# Fitting a minibinder to a helical surface

The surface this binder covers is built almost entirely from helices, with leucine, isoleucine and valine side chains lying among a few charged ones. It belongs to a putative secreted protein from Bilateria, and the sequence here may be just one domain of it. The binder is a 75-residue minibinder with three helices.

Target: MLPVMYAICLDLRLLATRCEAGAPGPLLEKAAECLMGCFRVCAADNRSADKDTKRLGMLLLVNQLFKVYFRINKLHLCKPLIRAIESSSFRDHFPLAQQITYKYFSFIYKIIN

Starting binder: SRKERRARRLIRKHIRKISRLAAGDPDDLEEAFIELLGLANFIMYLLSSDDDDDDVEEAFRASMAAGRREYRRYL

A model of the two together, with the target as the first chain:
Amino acid sequence: MLPVMYAICLDLRLLATRCEAGAPGPLLEKAAECLMGCFRVCAADNRSADKDTKRLGMLLLVNQLFKVYFRINKLHLCKPLIRAIESSSFRDHFPLAQQITYKYFSFIYKIIN
Amino acid sequence: SRKERRARRLIRKHIRKISRLAAGDPDDLEEAFIELLGLANFIMYLLSSDDDDDDVEEAFRASMAAGRREYRRYL
Repeated sequence: MLPVMYAICLDLRLLATRCEAGAPGPLLEKAAECLMGCFRVCAADNRSADKDTKRLGMLLLVNQLFKVYFRINKLHLCKPLIRAIESSSFRDHFPLAQQITYKYFSFIYKIIN
Repeated sequence: SRKERRARRLIRKHIRKISRLAAGDPDDLEEAFIELLGLANFIMYLLSSDDDDDDVEEAFRASMAAGRREYRRYL
């Protein structure tokens, strides 16, 4: 089910962005709320870090949330996401492409703040 | 499982509808977004639930209705 969740969450962000191409508005904020809901479901999996854990979905969702929060200028909401990833012992299990994207956004966040 | 197969069928059918809406009339983009909100609610239900006793079709309808309600609240 994680790949299906990825596709739905990506499309939510992309469609909200198309609808609000001129200026961010309520659809991008609603997309962020849904992405955060999915993140919380994945993060709540208390199983150990194995191949079937829903925690594998966390980093992709964090990267999507970065993109939304940067667009709607709510950067302060990135801090809890960074804290959640940095405190995780699961960090090396995420796909490399997701890790590179995360390092880009977290670096930019730290420079601005 | 039988629950997961039924759920995947419902999702696949609605992804096709969403793709048609998103590719067709530009005024349909908000309708496509509403449908995606409903699917996001449904996937969160599926990820949170391990119980195979539920009526998957009813859960799907409830998730879609919740997505429409959430959309209207923010307008």

Every structure and outcome here is a computed view of the interface, with no laboratory measurement behind it. Each design makes one change to the incumbent, the best binder so far, and is compared with it.

## Helix 2 and the end of helix 1

Does changing Met44 to Phe make this a better binder?

Result: No, it is predicted to be a worse one. The binder's Met44, on helix 2, lies against the target's Gly37 and Cys38. With Phe there is no reliable placement of the binder, so the new contacts are unknown. A rigid ring may fit poorly where a flexible chain can settle.

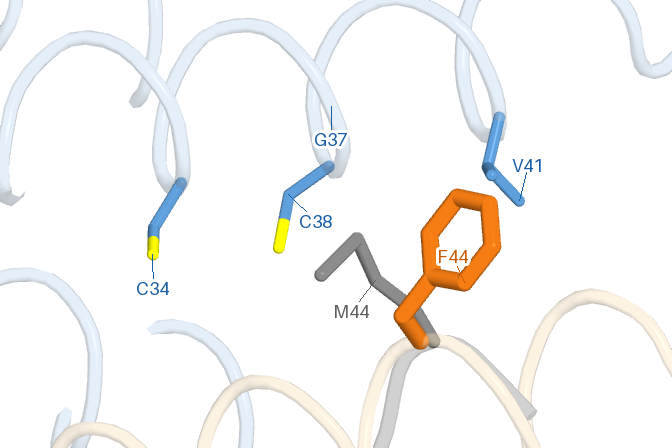
Met44 to Phe near target Gly37 and Cys38, with the old side chain gray, the new one orange and target residues blue. Each close-up shows one of several predicted models, with close polar atoms joined by dashes; the discussion ignores those that don't recur across predictions.

If we change Met44 to Leu, do we lose affinity?

Result: No, predicted affinity is kept. Leu covers the same target residues, Gly37 and Cys38, suggesting that an aliphatic chain of similar size is enough. A tie does not displace the incumbent, so Met stays.

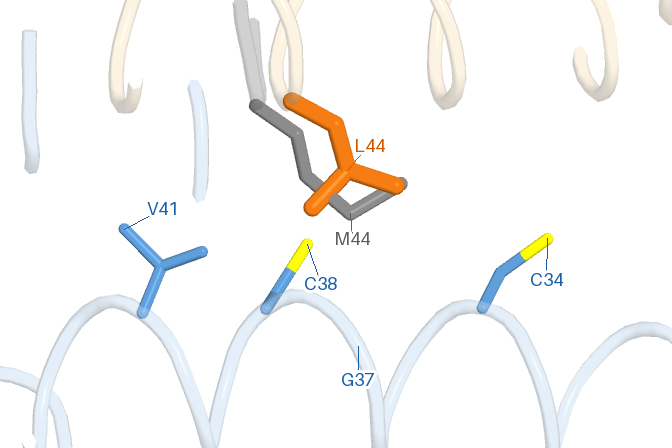
Met44 to Leu beside target Gly37 and Cys38.

What is the impact of changing Phe33 to Arg on binding strength?

Result: Modelled binding strength is about the same. Phe33, on helix 2, rests on the target's Leu12, Leu15, Ala16 and Leu27. Arg keeps the Leu27 contact and hydrogen-bonds to the backbone of target Cys19, while the binder shifts position. The new arrangement may make up for the lost ring.

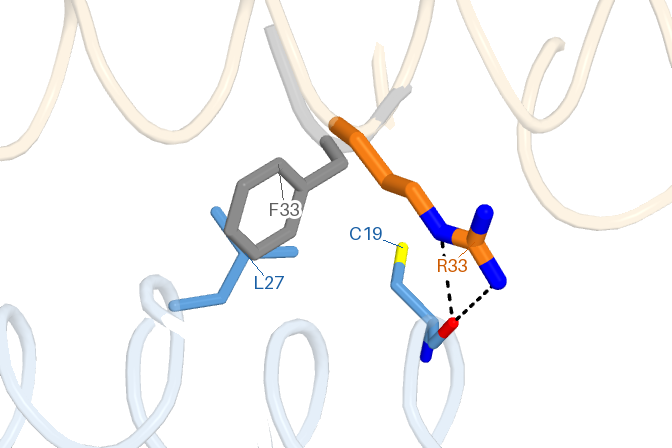
Phe33 to Arg near target Cys19 and Leu27, with the old binder overlaid on the new placement.

Does changing Ala22 to Gly help, hurt or make no difference?

Result: The prediction is neutral. This helix 1 residue hydrogen-bonds to the target's Arg18 through its backbone, which Gly does just as Ala did. The methyl group seems dispensable.

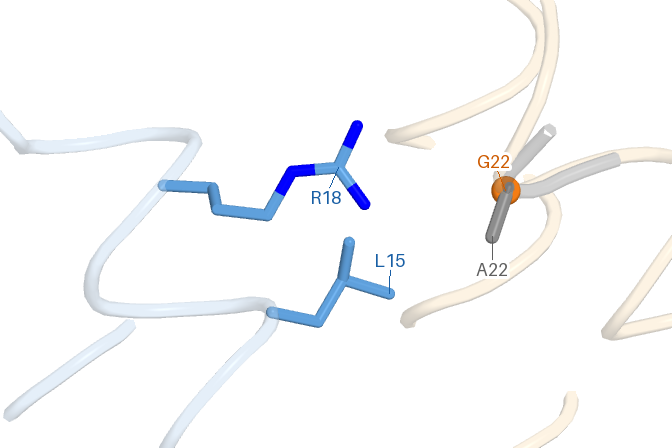
Ala22 to Gly near target Leu15 and Arg18.

Is it true that changing Leu29 to Asp would leave binding unaffected?

Result: No, binding is predicted to drop. Leu29, early in helix 2, nestles against the target's Leu15, Arg18 and Cys19. With Asp, the complex cannot be modelled with confidence. Despite the nearby arginine, the site probably favors a nonpolar surface over a short, charged side chain.

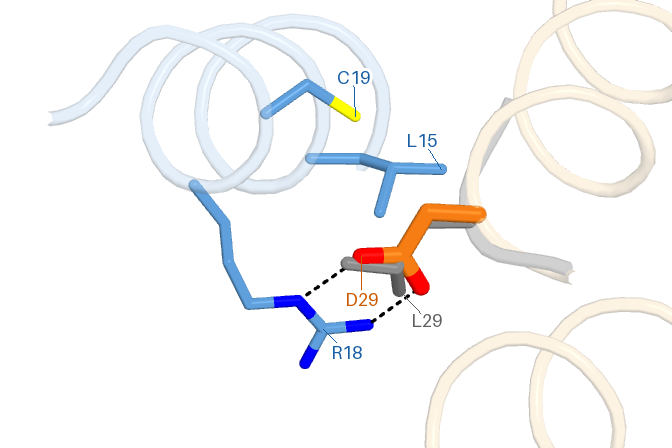
Leu29 to Asp among target Leu15, Arg18 and Cys19.

## The target's first helix and Val41

Is changing Ile15 to Arg expected to increase affinity?

Result: Yes, a large increase is expected. Ile15, on the binder's helix 1, makes no consistent contact with the target. Arg reaches across to form a salt bridge with the target's Asp11 and also touches its Ile8. Arginine's long chain and positive tip suit an acid beside a hydrophobic patch, which probably explains the gain. This design becomes the incumbent.

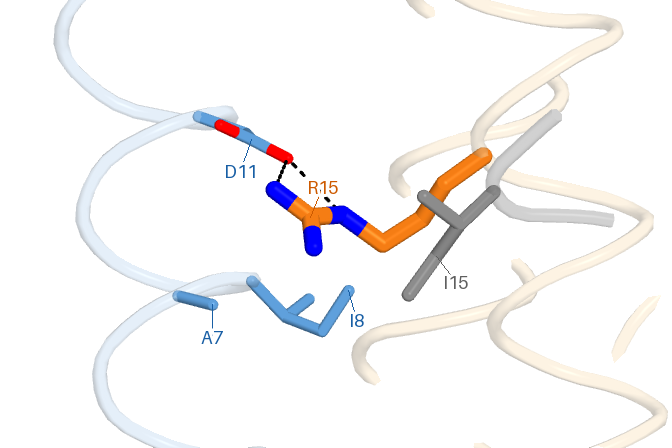
Ile15 to Arg beside target Ile8 and Asp11.

Does changing Leu36 to Ser make this a better binder?

Result: Yes, by prediction it does. Leu36, in the middle of helix 2, meets the target's Asp11, Leu12 and Leu15. Ser touches only Leu12, but also hydrogen-bonds to its backbone. Meanwhile the binder's Ala32 gains contact with target Leu15, and its Leu37 with target Leu12. The smaller residue may let the helices sit closer. Ser36 joins Arg15 in the incumbent.

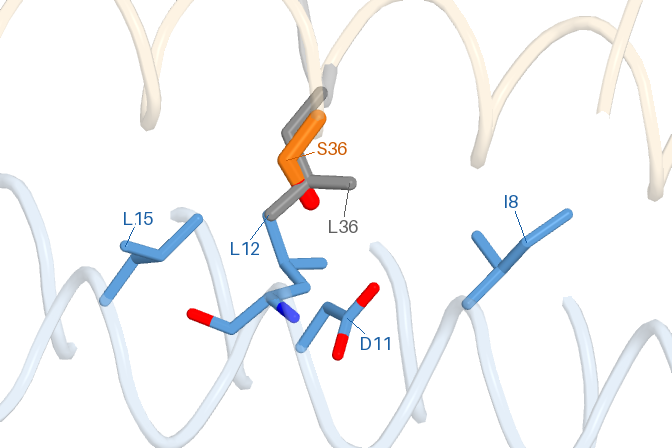
Leu36 to Ser facing target Asp11, Leu12 and Leu15.

If we change Ser48 to Ala, do we lose affinity?

Result: No, computed affinity holds steady. Ser48, at the far end of helix 2, only grazes the target's Val41. Ala makes a fuller nonpolar contact there, apparently too small an addition to matter.

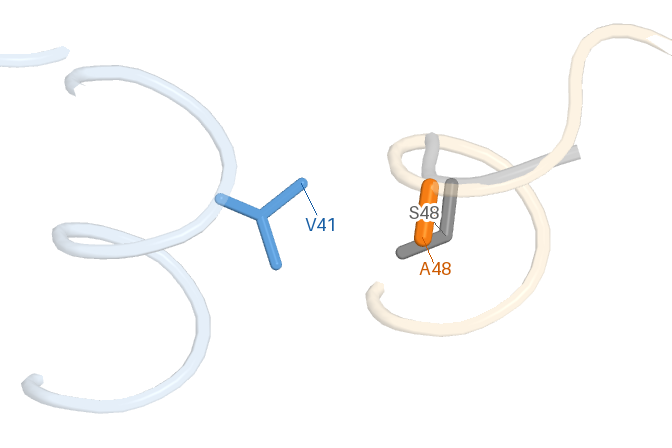
Ser48 to Ala next to target Val41.

What does changing Leu39 to Phe do to binding strength?

Result: Predicted binding strength decreases sharply. Both side chains lie against the target's Ile8 from helix 2. With Phe, the binder's Leu47 picks up target Val41, but its Ser36 loses the hydrogen bond to target Leu12. The larger ring may lever the helix out of its close fit.

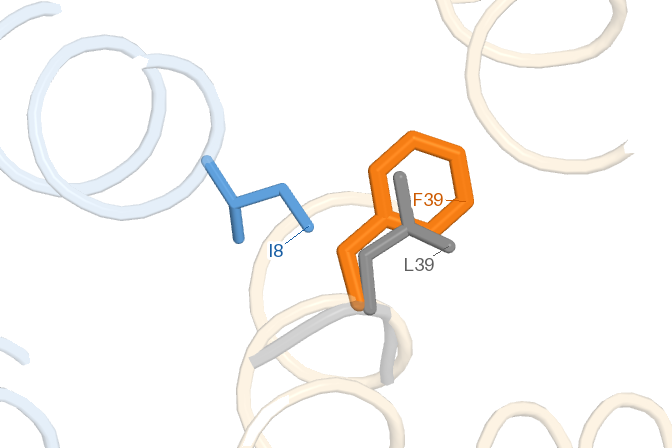
Leu39 to Phe against target Ile8.

How should we rate Leu46 to Ile: helpful, harmful or neutral?

Result: Neutral, as modelled. Leu46, late in helix 2, brushes the target's Met1, and Ile touches it more firmly. Extra contact with the tip of the target's chain seems to be worth little.

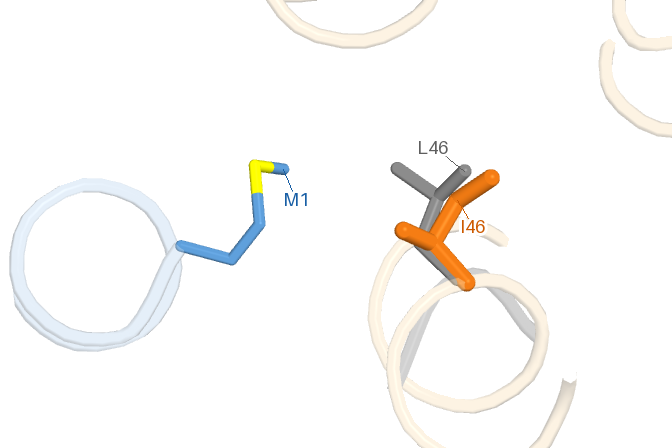
Leu46 to Ile beside target Met1.

Would changing Ile11 to Glu leave binding unaffected?

Result: No, predicted binding falls steeply. Ile11, on helix 1, covers the target's Val4 and Ile8. Glu still touches both, and the binder even adds contacts elsewhere with target Met1 and Val4, so the contacts alone do not explain the fall. The likely cost is holding a carboxylate against nonpolar side chains, which cannot replace the water it gives up.

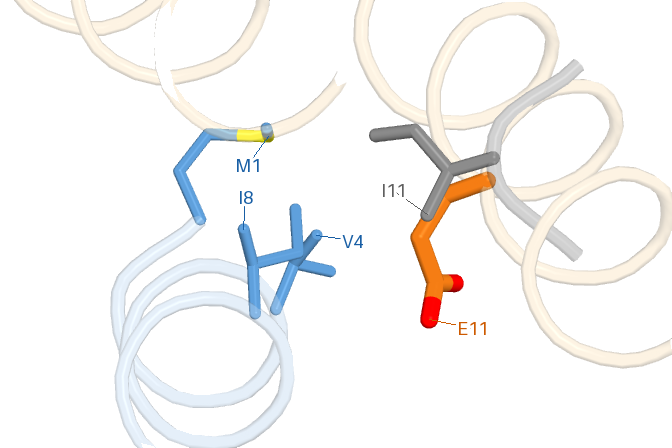
Ile11 to Glu near target Met1, Val4 and Ile8.

Should we expect changing Ala32 to Val to increase affinity?

Result: No, a large decrease is expected. Ala32, a turn before Ser36 on the binder's helix 2, touches the target's Leu15. Val does too, but the hydrogen bond from Ser36 disappears, as does the contact between binder Tyr74 and target Pro26. There may be no room for a branched side chain, and Val is also a poorer helix former than Ala.

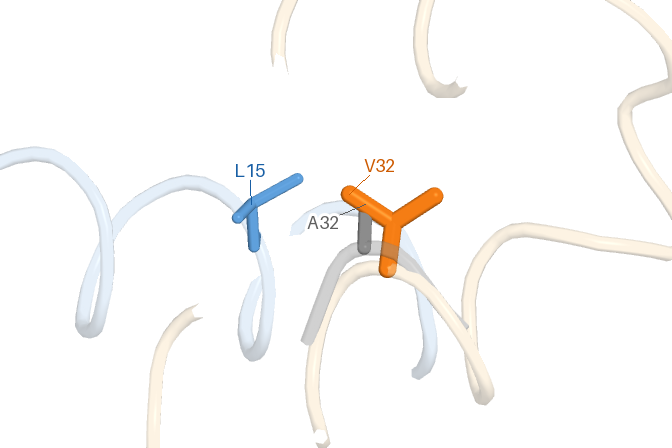
Ala32 to Val against target Leu15.

## Helix 3, the loop and position 44

Do we get a better binder by changing Tyr74 to Ser?

Result: Yes, the prediction improves. Tyr74, near the end of helix 3, lies against the target's Pro26 and Lys30 and hydrogen-bonds to its Glu33. Ser only skims this region. The binder's Glu30 gains contact with target Leu27, while its Ala40 leaves target Cys34 and its Glu70 loses a salt bridge to target Lys30. These contacts do not account for the improvement, though removing a bulky ring might ease the fit. Ser74 is carried forward in the new incumbent.

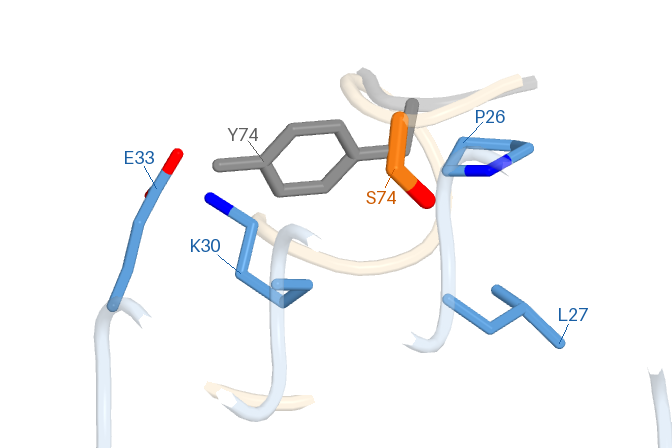
Tyr74 to Ser near target Pro26, Leu27, Lys30 and Glu33.

If we change Asp54 to Val, does affinity suffer?

Result: No, affinity is predicted to be retained. This residue sits in a binder loop, where neither Asp nor Val has a lasting contact with the target. Even exchanging a charge for a hydrocarbon has little effect here.

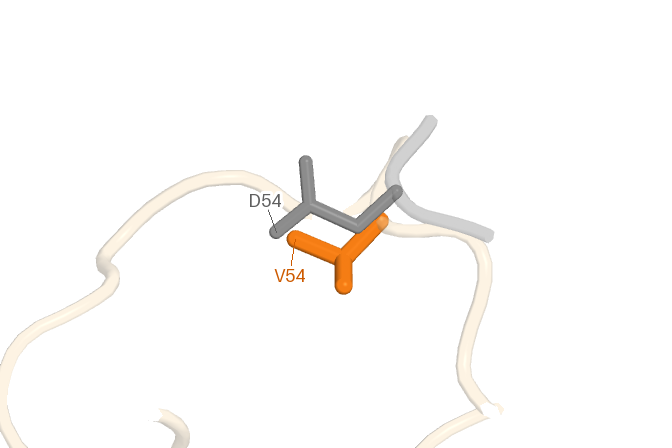
Asp54 to Val, with no target residue close enough to be drawn.

With Arg15, Ser36 and Ser74 in the binder, what is the impact of changing Met44 to Leu?

Result: Computed binding strength is essentially unaffected. Met lies over the target's Gly37 and Cys38, whereas Leu now lies over Cys38 and Val41. As before, the two flexible, nonpolar side chains appear interchangeable.

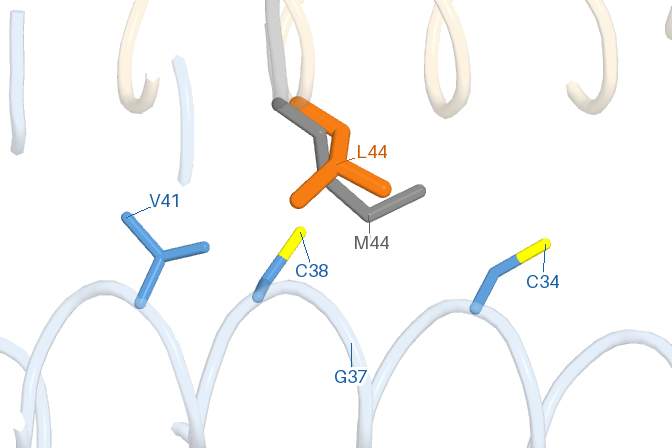
Met44 to Leu near target Gly37, Cys38 and Val41.

Is changing Glu70 to Asp helpful, harmful or neutral?

Result: It is predicted to be neutral. Glu70, on helix 3, touches the target's Lys30 but no longer forms a salt bridge with it in the incumbent. Asp keeps both the contact and the negative charge, so the shorter reach seems to cost nothing.

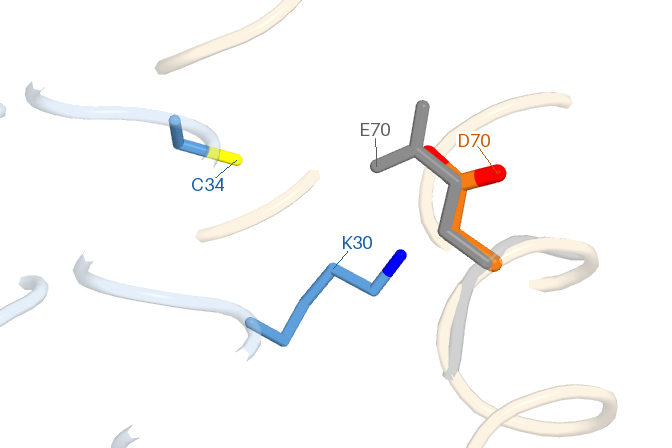
Glu70 to Asp near target Lys30 and Cys34.

## Along helix 2

Is it true that changing Phe33 to Met would leave binding unaffected?

Result: Yes, modelled binding is essentially unaffected. Met keeps the target's Leu15, Ala16 and Leu27, and trades its Leu12 for Cys19. Elsewhere, gains and losses appear to balance: binder Glu70 regains its salt bridge to target Lys30, for example, while binder Leu37 loses touch with that lysine. Taken with the Arg design, this suggests that position 33 does not need a ring.

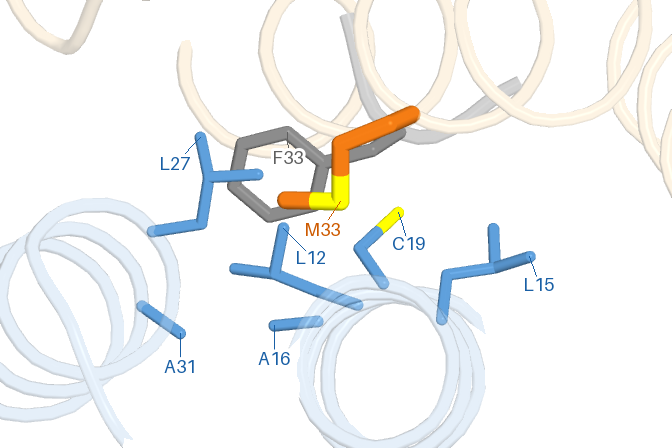
Phe33 to Met among target Leu15, Ala16, Cys19 and Leu27.

Now that the binder carries Ser74, is changing Leu39 to Phe expected to increase affinity?

Result: No, a decrease is expected. Phe again takes over the contact with the target's Ile8, binder Leu47 again reaches target Val41, and Ser36 again loses its hydrogen bond. The repetition supports the idea that the ring is too bulky here.

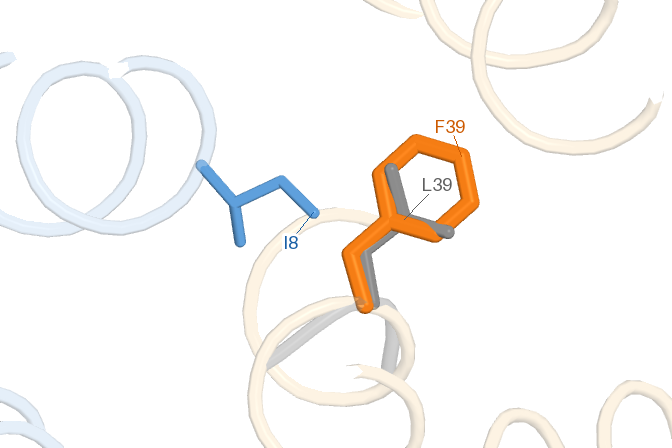
Leu39 to Phe beside target Ile8.

Does changing Ile43 to Phe make this a better binder?

Result: No, the prediction is for a worse one. Ile43 contacts the target's Met5 and Ile8, and Phe spreads over its Met1 and Val4 as well. However, the binder's Leu47 moves from target Met5 to Val41, and Ser36 loses its hydrogen bond. As at position 39, added bulk probably disturbs the seating of helix 2.

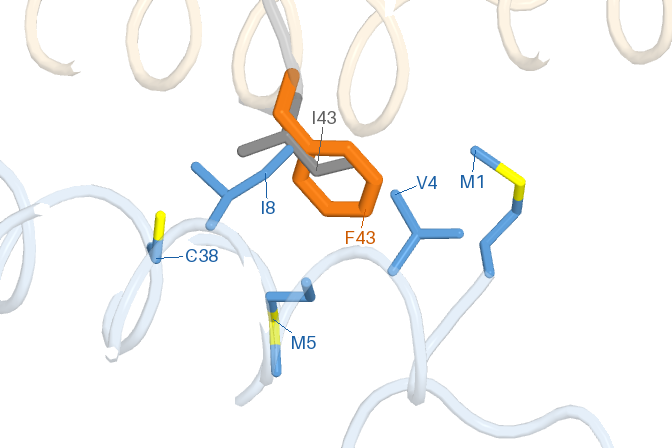
Ile43 to Phe among target Met1, Val4, Met5 and Ile8.

## The whole interface

The best design overall carries Ile15 to Arg, Leu36 to Ser and Tyr74 to Ser. It is predicted to bind far better than the starting binder, and its interface is modelled with confidence.

Final binder: SRKERRARRLIRKHRRKISRLAAGDPDDLEEAFIESLGLANFIMYLLSSDDDDDDVEEAFRASMAAGRREYRRSL

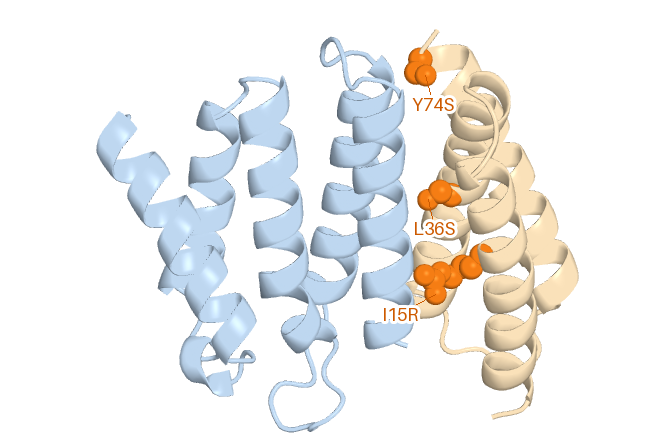
The final complex, with the target pale blue, the binder pale orange and the side chains that differ from the start as orange spheres.

What does this target want from a binder? The predictions favor a closely fitted nonpolar interface with well-placed polar partners. On the binder's helix 1, they favor Arg15, paired with the target's Asp11, and a hydrophobic residue at 11 over the target's Val4 and Ile8.

Helix 2 carries most of the interface, and there the predictions favor small residues facing the target's Leu12 and Leu15: Ala at 32 and a hydrogen-bonding Ser at 36. Around these, they favor medium-sized aliphatic side chains, with Leu at 29 and 39, Ile at 43, and Met or Leu at 44. Position 33 accepts Phe, Met or, with a shift of the binder, Arg. On helix 3, Ser is preferred to Tyr at 74. Binder positions 22, 46, 48, 54 and 70 tolerate the changes tried, without benefit.

The predictions argue against acids at binder positions 11 and 29, Val at 32, and Phe at 39, 43 or 44. Every design that loses the hydrogen bond from Ser36 is predicted to bind less well, so a larger side chain that touches more of the target is unlikely to pay if it disturbs that close fit.